Side-chain replacements in a minibinder against YdfH

The target is the putative HTH-type transcriptional regulator YdfH from Bacillota.

Target sequence: MILETGKKLTSKRLYQILKEEIIKLHLRPGLSISEKGISEKFDVSRTPVREAFLLLSQEGLLDVYPQKGTFVSLIDLDAVEEARFLREHVERAVVKLACNEFPEEKMFFLEMNLKVEKMCMDKNDYTGFFQADEEFHRTIFEGCNKKRTWDTICQVEADFQRIRVLSLSLKLKIDNVYSQHLVITDAIRDKKPDIADKAMREHLTMVNFDSVKLKEKYQEYFK

Starting binder: MSSKASAFLLRLYRRLLNRYRELPSMSKEEAKEMASDARKEFDEEIKALENDDDVELTEEDLEEMKEMVKRALEFFQAILDEKE

Structure prediction before any mutation:
């Protein structure tokens, strides 16, 4: 919980906090939540909570059932596949651009990112690994002047992000993700666009396999 | 690396990235202050880590962390120079 000294917690800020908690699975799929409970937890009136719940519901992250309550939405595998498709094709194009010209400082941050990933793996810090994973992909887009494209992807990939967090928290394919990031980074450094393209394709295809295993293990999290 | 060292590197990495991303959008005066504060914070944190007998760091690990900070601060300076 983030405390803002001297400020009321706005509905926009509360929405952002709750969305992050949903994506990181701190508010797990299927969890019952209430305006009262959140109002008490954050020490705010119910009005900003109601407004935040409306925004989350409009995005499909909360399901409101009359006379049953409000629930964190289950993960929708169709939405996951659409986000995966979007990310695969856009990121394959972007990583090939990175092989033409990529700023030295961005390459440095990719290399630093790999060291952070390795440490997070070794320390079972899955939240840290997820954050480094997000920064890895974002850095590639930024180095290619595609920040707006990255921002657009982020607006439609919440279920894809939840799948990645769940997979990482259970150590499914975490070594593969790290190894694939190594290959991609090396391909960018060595200016090998065909290798980078193939590695990114394989990297983003792996999510489909993880989704089947995760649904078998956590049936209650999925639609 | 020890758990203190990995926590330090994660925190350092995220702070360097966030500051690098924010520098272009700041006024020149704001950027100078931010870069100066970052340099001091990183120098102090590295010195504290060097002197922490409870942290199991190799000399190689420590030199790598110092090089990362040095290179990141060079990139900060390049951004500051462009604001002129």
């Amino acid at each position: 919980m983030i405390l803002e000294t001297g400020k009321k917690l706005t509905s926009k800020r509360l929405y952002q906090i709750l969305k992050e908690e949903i994506i990181k699975l701190h508010l797990r799929p299927g969890l019952s939540i209430s305006e009262k409970g959140i109002s008490e937890k954050f020490d705010v009136s119910r009005t900003p909570v109601r407004e935040a719940f409306l925004l989350l519901s409009q995005e499909g992250l909360l399901d409101v059932y009359p006379q049953k309550g409000t629930f964190v939405s289950l993960i929708d595998l169709d939405a996951v596949e659409e986000a995966r498709f979007l990310r695969e094709h856009v990121e394959r194009a972007v990583v090939k651009l990175a092989c033409n010209e990529f700023p030295e400082e961005k390459m440095f941050f990719l290399e630093m990112n790999l060291k952070v990933e390795k440490m997070c793996m070794d320390k079972n810090d899955y939240t840290g690994f997820f954050q480094a994973d997000e920064e890895f992909h974002r850095t590639i887009f930024e180095g290619c002047n595609k920040k707006r494209t990255w921002d657009t992807i982020c607006q439609v990939e919440a279920d894809f992000q939840r799948i990645r967090v769940l997979s990482l928290s259970l150590k499914l394919k975490i070594d593969n993700v790290y190894s694939q990031h190594l290959v991609i980074t090396d391909a960018i450094r060595d200016k090998k666009p065909d290798i980078a393209d193939k590695a990114m394709r394989e990297h983003l295809t792996m999510v489909n396999f993880d989704s089947v295993k995760l649904k078998e293990k956590y049936q209650e999290y999925f639609k | 690396m020890s758990s203190k060292a990995s926590a330090f590197l994660l925190r350092l990495y995220r702070r360097l990235l966030n500051r690098y991303r924010e520098l272009p959008s700041m006024s020149k005066e704001e950027a100078k202050e931010m870069a100066s504060d970052a340099r001091k914070e990183f120098d102090e944190e590295i010195k504290a880590l060097e002197n922490d007998d409870d942290v199991e760091l190799t000399e190689e690990d420590l030199e790598e962390m110092k090089e990362m900070v040095k290179r990141a601060l060079e990139f900060f300076q390049a951004i500051l120079d462009e604001k002129e």

All structures and changes in binding described here are computed predictions, not laboratory measurements.

The first mutant changes binder serine 2 to glutamine and serine 6 to methionine. Ser2 grazes target Lys123 from a loop, while Ser6, in helix 1, rests against target Met119 and Lys123. Computed binding goes down relative to the starting design, our initial reference. No reliable pose emerges, though methionine may be too bulky for position 6.

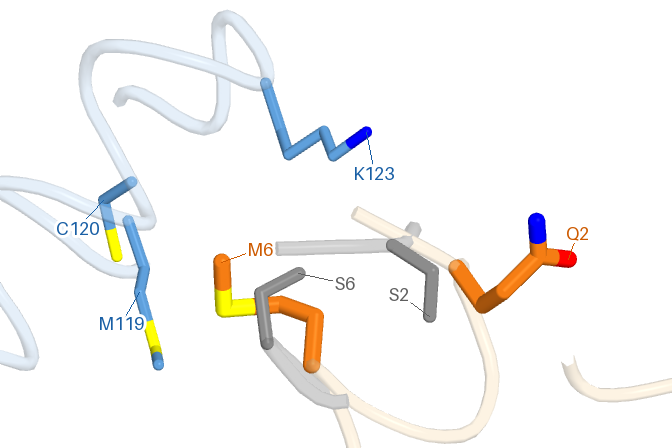
Serine 2 to glutamine and serine 6 to methionine near target Met119, Cys120 and Lys123, with old side chains gray, new ones orange and target residues blue. Dashes in these pictures mark polar contacts in a single prediction; the text goes by what most predictions agree on, which may be fewer bonds.

Next come arginine 21 to aspartate and phenylalanine 75 to methionine. Arg21, in helix 1, forms salt bridges with target Glu135 and Glu142; Phe75, in helix 3, lies against target Glu104, Glu105 and Phe108. The mutant is predicted to bind far more weakly. Its placement is uncertain, but aspartate would face like charges, and methionine lacks a flat ring.

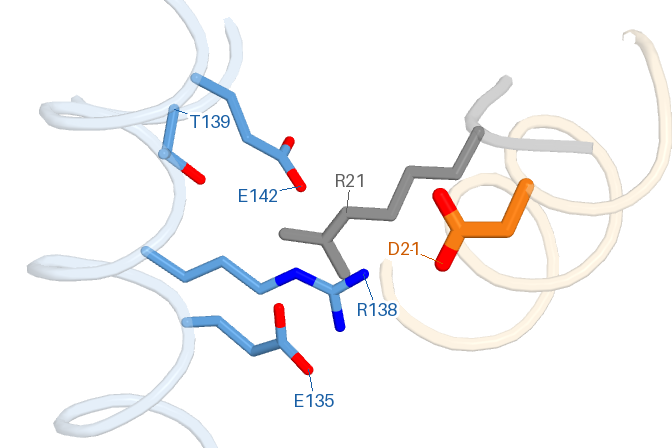
Arginine 21 to aspartate beside target Glu135, Arg138 and Glu142.

At the same sites, arginine 21 to lysine is paired with phenylalanine 75 to asparagine. The predicted effect is strongly negative, with no dependable pose. Keeping the positive charge is evidently not enough when a small polar group also replaces the ring.

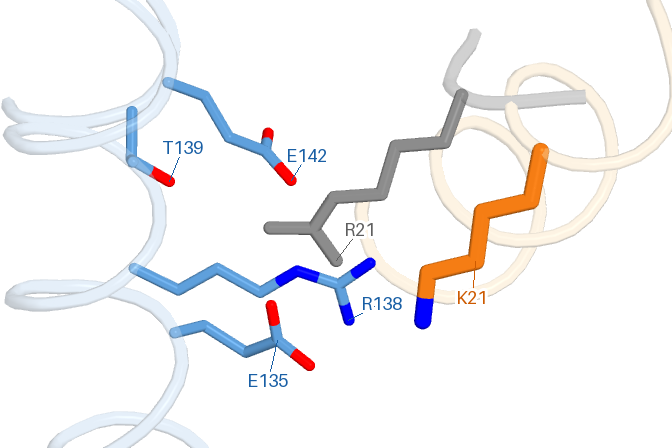
Arginine 21 to lysine beside target Glu135, Arg138 and Glu142.

The fourth mutant combines methionine 1 to glutamine with glutamate 64 to lysine. Met1 touches target Met119 and Lys123, and Glu64, in helix 3, forms a salt bridge with target Lys115. Computed binding falls sharply. The geometry is unresolved, but setting one lysine against another is a plausible cause.

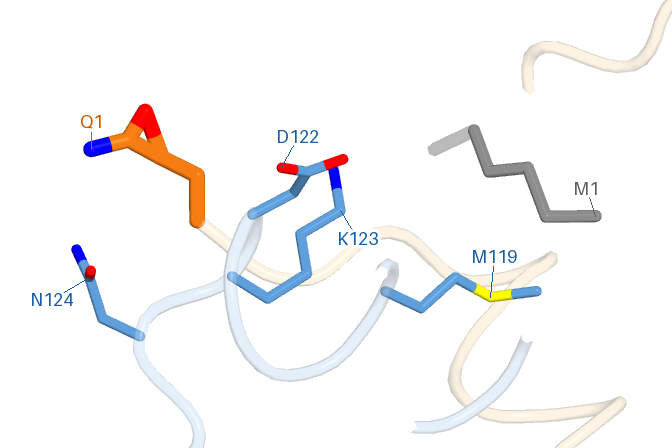
Methionine 1 to glutamine near target Met119 and Lys123.

Consider now serine 3 to threonine, in the opening loop, and alanine 7 to glutamine, in helix 1. Neither original residue touches the target consistently. Computed binding goes up greatly, and this mutant becomes the reference. Both new side chains meet Asp125 in a target loop, and Gln7 hydrogen-bonds to it. Together they probably anchor this end of the helix.

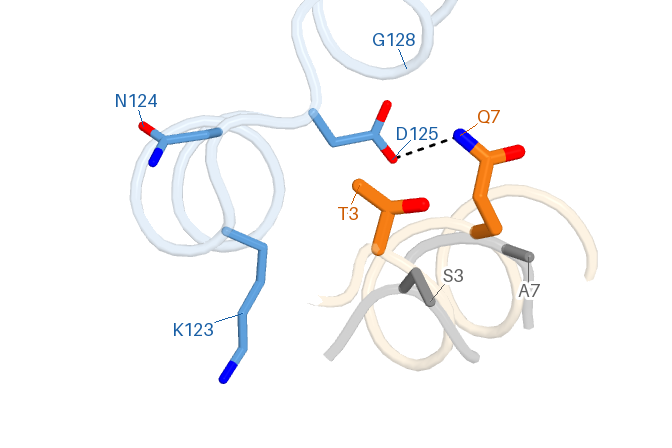
Serine 3 to threonine and alanine 7 to glutamine near target Lys123 and Asp125.

Glutamine 7 to asparagine, at the Asp125 contact, is then joined by arginine 71 to valine and alanine 72 to tryptophan, both in helix 3 against target Phe108. The combination is predicted to weaken binding greatly. Without a trustworthy pose, a shortened reach toward Asp125 cannot be distinguished from a poor fit around Phe108.

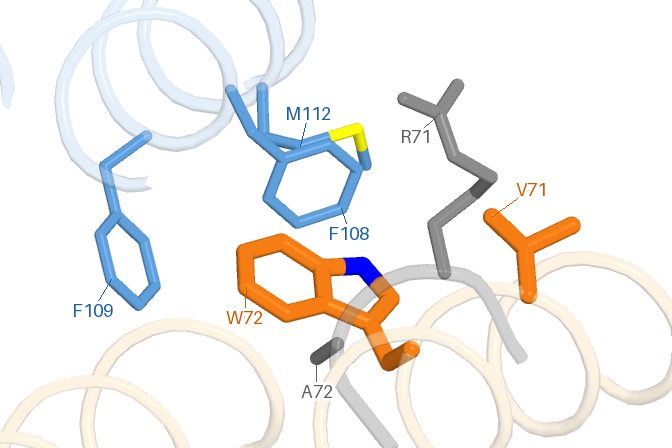
Alanine 72 to tryptophan and arginine 71 to valine near target Phe108, Phe109 and Met112.

Another mutant combines alanine 72 to tryptophan with arginine 14 to phenylalanine and leucine 17 to asparagine. In helix 1, Arg14 forms a salt bridge with target Glu135, and Leu17 touches target Phe109 and Glu135. Predicted binding is much weaker. Trp72 reaches target Phe108 and Phe109, while Phe14 meets target Gln131 and Glu135 without a salt bridge. Asn17 keeps only Phe109, and binder Gln7 loses its packing on Asp125. Polar asparagine may suit the aromatic surface poorly.

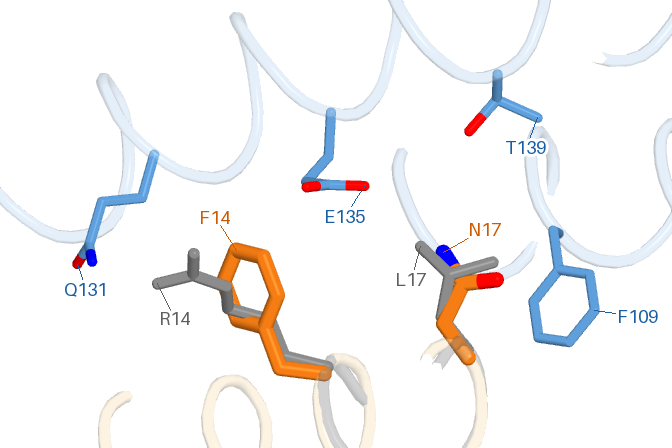
Leucine 17 to asparagine and arginine 14 to phenylalanine near target Phe109, Gln131 and Glu135.

Arginine 71 to glutamate and phenylalanine 75 to leucine alter two residues resting on target Phe108. The predicted effect is large and negative. No pose is well defined, although added negative charge and a lost ring could both be unfavorable near target Glu104 and Glu105.

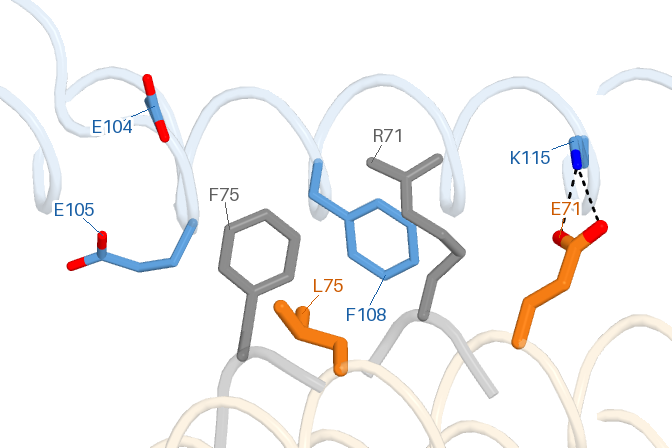
Phenylalanine 75 to leucine and arginine 71 to glutamate near target Glu104, Glu105 and Phe108.

Phenylalanine 75 to leucine is also tried with leucine 10 to glutamate. Leu10, in helix 1, sits against target Val116, Gly128 and Gln131. Computed binding drops steeply. Leu75 keeps the ring's partners, but Glu10 lies near the like charge of target Asp125, and the binder shifts, drawing its Thr3 off that residue. Charge in a largely nonpolar site is a likely contributor.

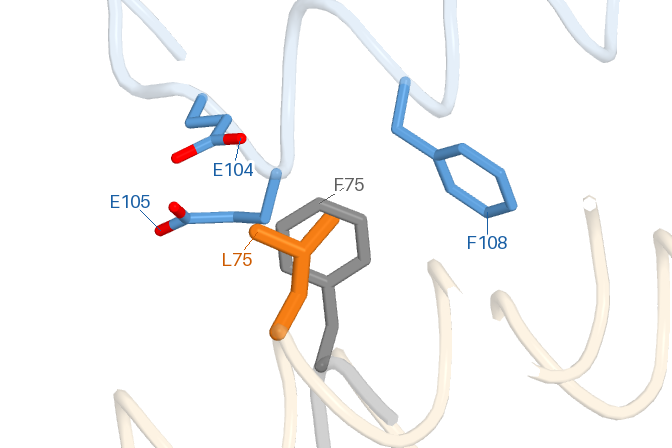
Phenylalanine 75 to leucine against target Glu104, Glu105 and Phe108.

The next replacements are methionine 1 to glutamine and glutamate 64 to aspartate, at the contacts with target Lys123 and Lys115 respectively. This mutant is predicted to bind more tightly and becomes the reference. Gln1 has no persistent partner, Asp64 keeps the salt bridge, and binder Tyr13 gains packing on target Phe109. Since the fourth mutant also contains Gln1, its loss probably comes from the charge reversal at 64.

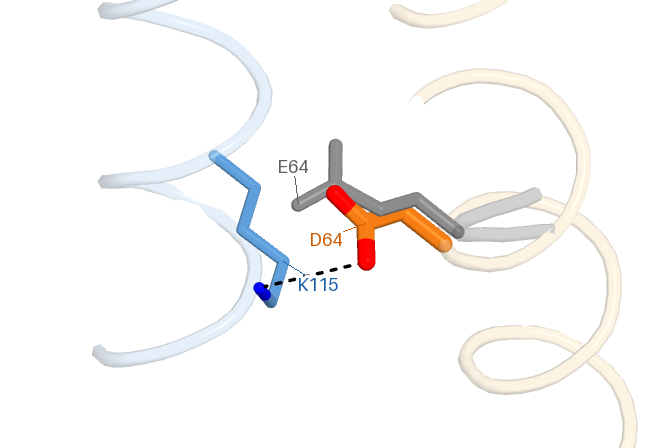
Glutamate 64 to aspartate beside target Lys115.

Serine 2 to methionine, at the glancing contact with target Lys123, accompanies phenylalanine 75 to tyrosine, beside target Glu104, Glu105 and Phe108. Computed binding goes down. Met2 still only brushes Lys123, Tyr75 loses Glu104, and binder Gln7 no longer packs against Asp125. A disturbance near that anchor may be responsible.

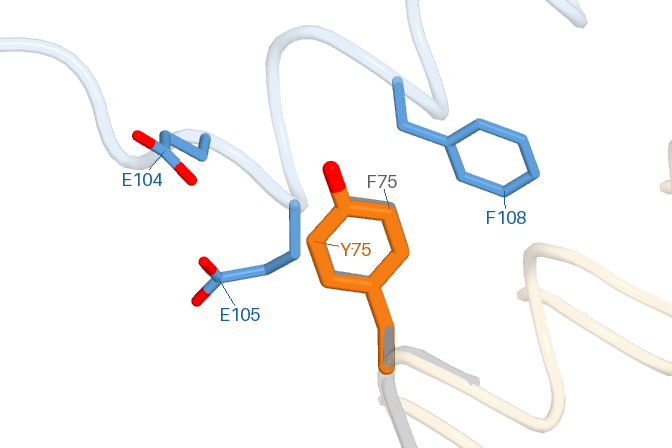
Phenylalanine 75 to tyrosine near target Glu104, Glu105 and Phe108.

In helix 3, aspartate 61 to histidine alters a contact with target Met119, while arginine 71 to glutamate and alanine 72 to serine alter contacts with target Phe108. The mutant is predicted to bind much more weakly and has no reliable pose. Every mutant lacking Arg71 has fared badly, which suggests a role for its long, positive side chain, though it is never replaced alone.

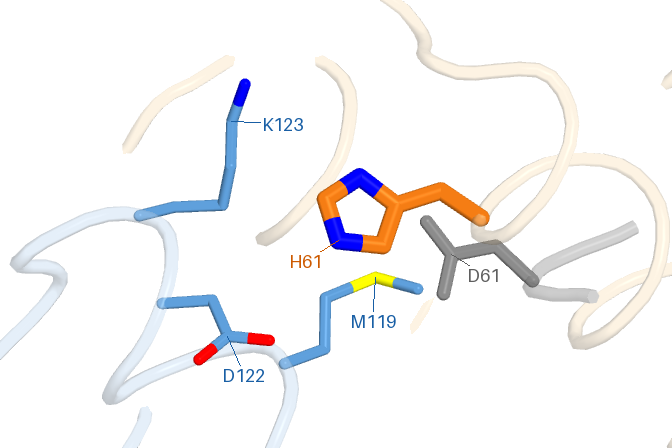
Aspartate 61 to histidine near target Met119, Asp122 and Lys123.

Threonine 3 to isoleucine, against target Asp125, is paired with alanine 72 to serine, against target Phe108. Computed binding is essentially unchanged, so the reference stays. Ile3 keeps its contact, suggesting that threonine's hydroxyl is dispensable. Ser72 only skims target Phe108 and Phe109, apparently at little cost.

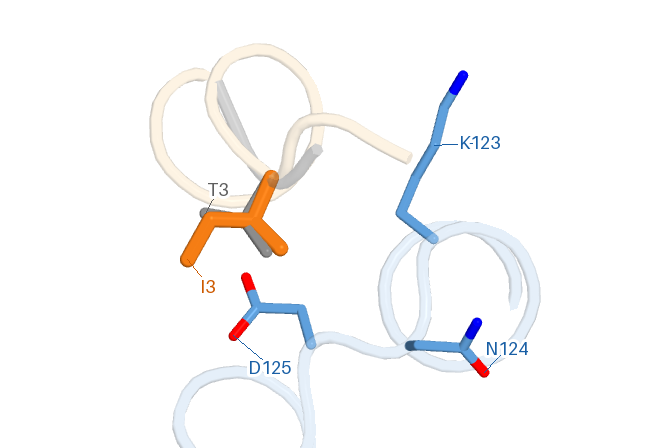
Threonine 3 to isoleucine near target Lys123, Asn124 and Asp125.

Alanine 72 to serine is next combined with phenylalanine 75 to tyrosine, both beside target Phe108. The predicted effect is neutral. Tyr75 keeps Glu105 and Phe108, so either aromatic ring seems acceptable. This points toward Met2 as the cause of the earlier decline with Tyr75.

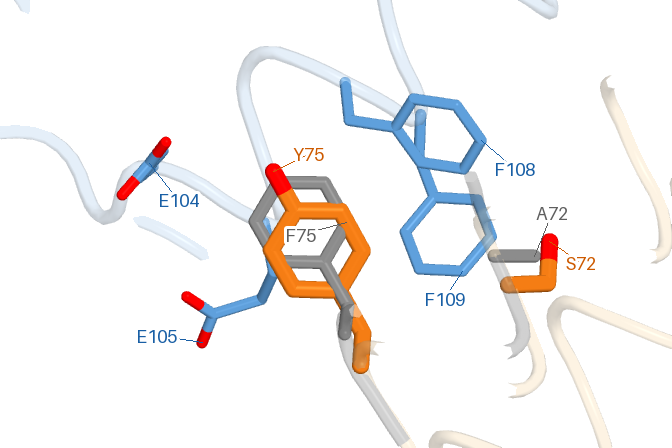
Phenylalanine 75 to tyrosine and alanine 72 to serine near target Glu105, Phe108 and Phe109.

Leucine 16 to isoleucine changes a helix 1 residue that grazes target Phe109, and methionine 65 to glutamine changes a helix 3 residue lying on target Met119. The pair is predicted to weaken binding considerably. Ile16 meets target Met112, Gln65 has no lasting contact, and binder Gln7 lets go of Asp125. Lost hydrophobic packing or isoleucine's branching may unsettle the helices.

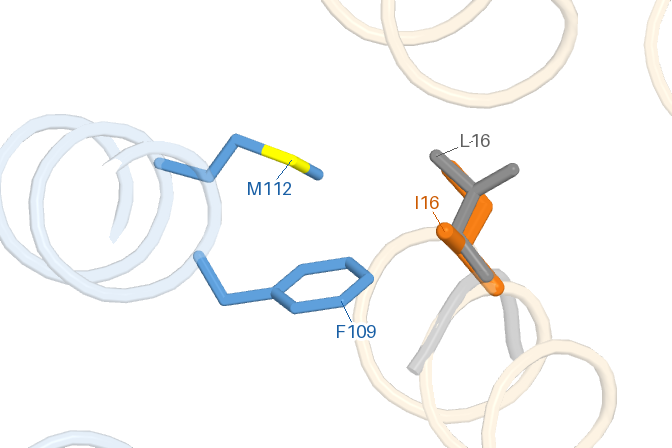
Leucine 16 to isoleucine near target Phe109 and Met112.

The following mutant carries threonine 3 to serine, leucine 10 to phenylalanine and aspartate 64 to asparagine. The old residues respectively touch target Asp125, fill the space by target Val116, Gly128, Gln131 and Ala132, and pair with target Lys115. Computed binding goes far down. Ser3 and Asn64 hardly reach their partners, Phe10 trades Gly128 for Glu135, and binder Gln7 loses Asp125. The bulkier ring and the missing salt bridge could each contribute.

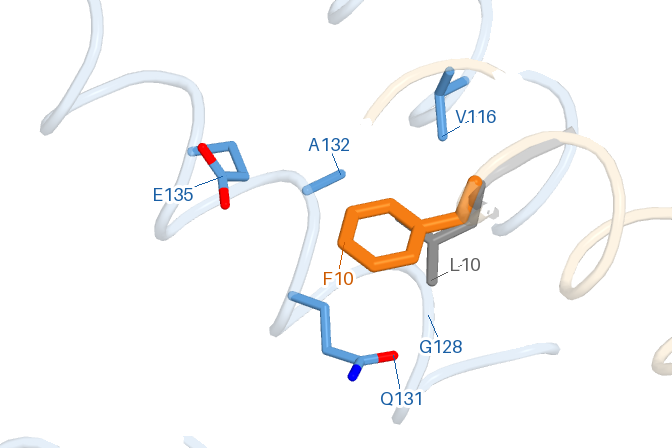
Leucine 10 to phenylalanine among target Val116, Gly128, Gln131, Ala132 and Glu135.

Now take leucine 9 to phenylalanine, tyrosine 20 to phenylalanine and methionine 68 to leucine. In helix 1, Leu9 touches target Val116 and Met119, while Tyr20 hydrogen-bonds to target Glu105 and touches Lys106 and Phe109. In helix 3, Met68 rests on target Met112. The combination is predicted to strengthen binding and becomes the reference. Phe9 additionally reaches target Met112 and Lys115, Leu68 adds target Phe108, and binder Ile79 meets Glu105. Phe20 stays against Glu105 and Phe109. Broader nonpolar packing probably outweighs the lost hydrogen bond, though no replacement can be credited individually.

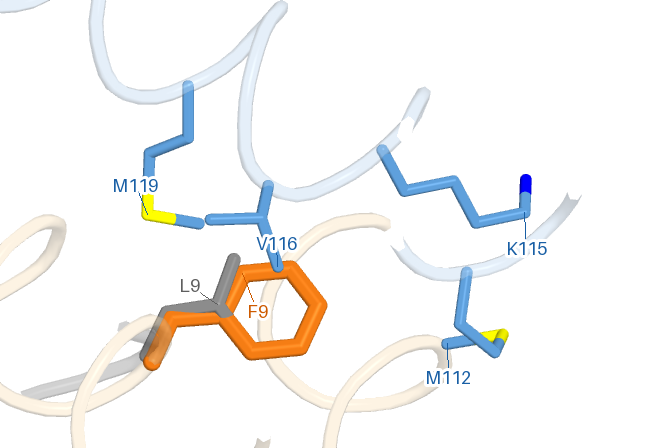
Leucine 9 to phenylalanine against target Met112, Lys115, Val116 and Met119.

Alanine 5 to glycine changes a helix 1 residue that brushes target Met119 and Lys123, and arginine 14 to leucine changes a salt-bridge partner of target Glu135. Computed binding holds about level, and the reference is kept. Gly5 still grazes Met119, and Leu14 packs against Glu135, so this salt bridge appears expendable.

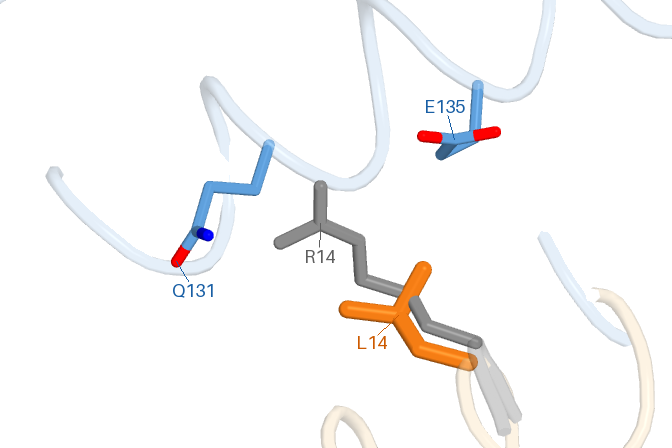
Arginine 14 to leucine near target Gln131 and Glu135.

The best design is therefore the reference carrying Gln1, Thr3, Gln7, Phe9, Phe20, Asp64 and Leu68. It has a confidently modelled interface and is predicted to bind far more tightly than the start.

Final binder: QSTKASQFFLRLYRRLLNRFRELPSMSKEEAKEMASDARKEFDEEIKALENDDDVELTEEDLEDMKELVKRALEFFQAILDEKE

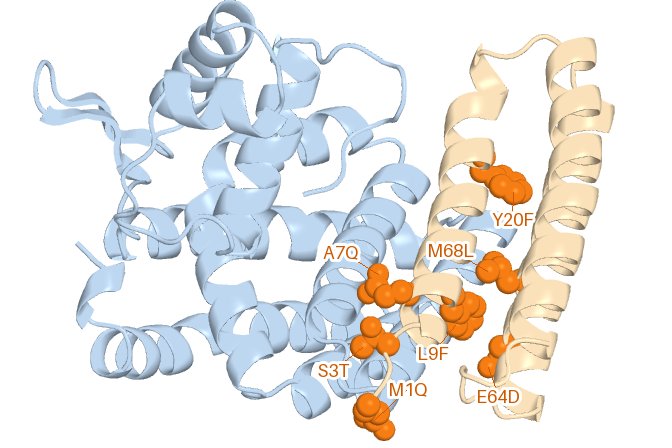
The final complex, with the target pale blue, the binder pale orange and side chains that differ from the start as orange spheres.

The predictions favor nonpolar cover for target Phe108, Phe109, Met112, Val116 and Met119. The binder supplies it with phenylalanine at 9 and 20, leucine at 10, 17 and 68, methionine at 65 and an aromatic ring at 75. Its Tyr13, never varied, lies at the center and hydrogen-bonds to target Asn113. Around this core, the predictions favor threonine or isoleucine at 3 and glutamine at 7 for target Asp125, a carboxylate at 64 for target Lys115, arginine at 21 for target Glu135 and Glu142, and arginine at 71 against target Phe108. Binder positions 5, 14 and 72 tolerate some change.

Although the evidence comes from combined replacements, the predictions argue against enlarging binder residues 2 and 6, putting charge or extra bulk at 10, reversing the charges at 21, 64 or 71, placing polar residues at 17 or 65, and removing the ring at 75.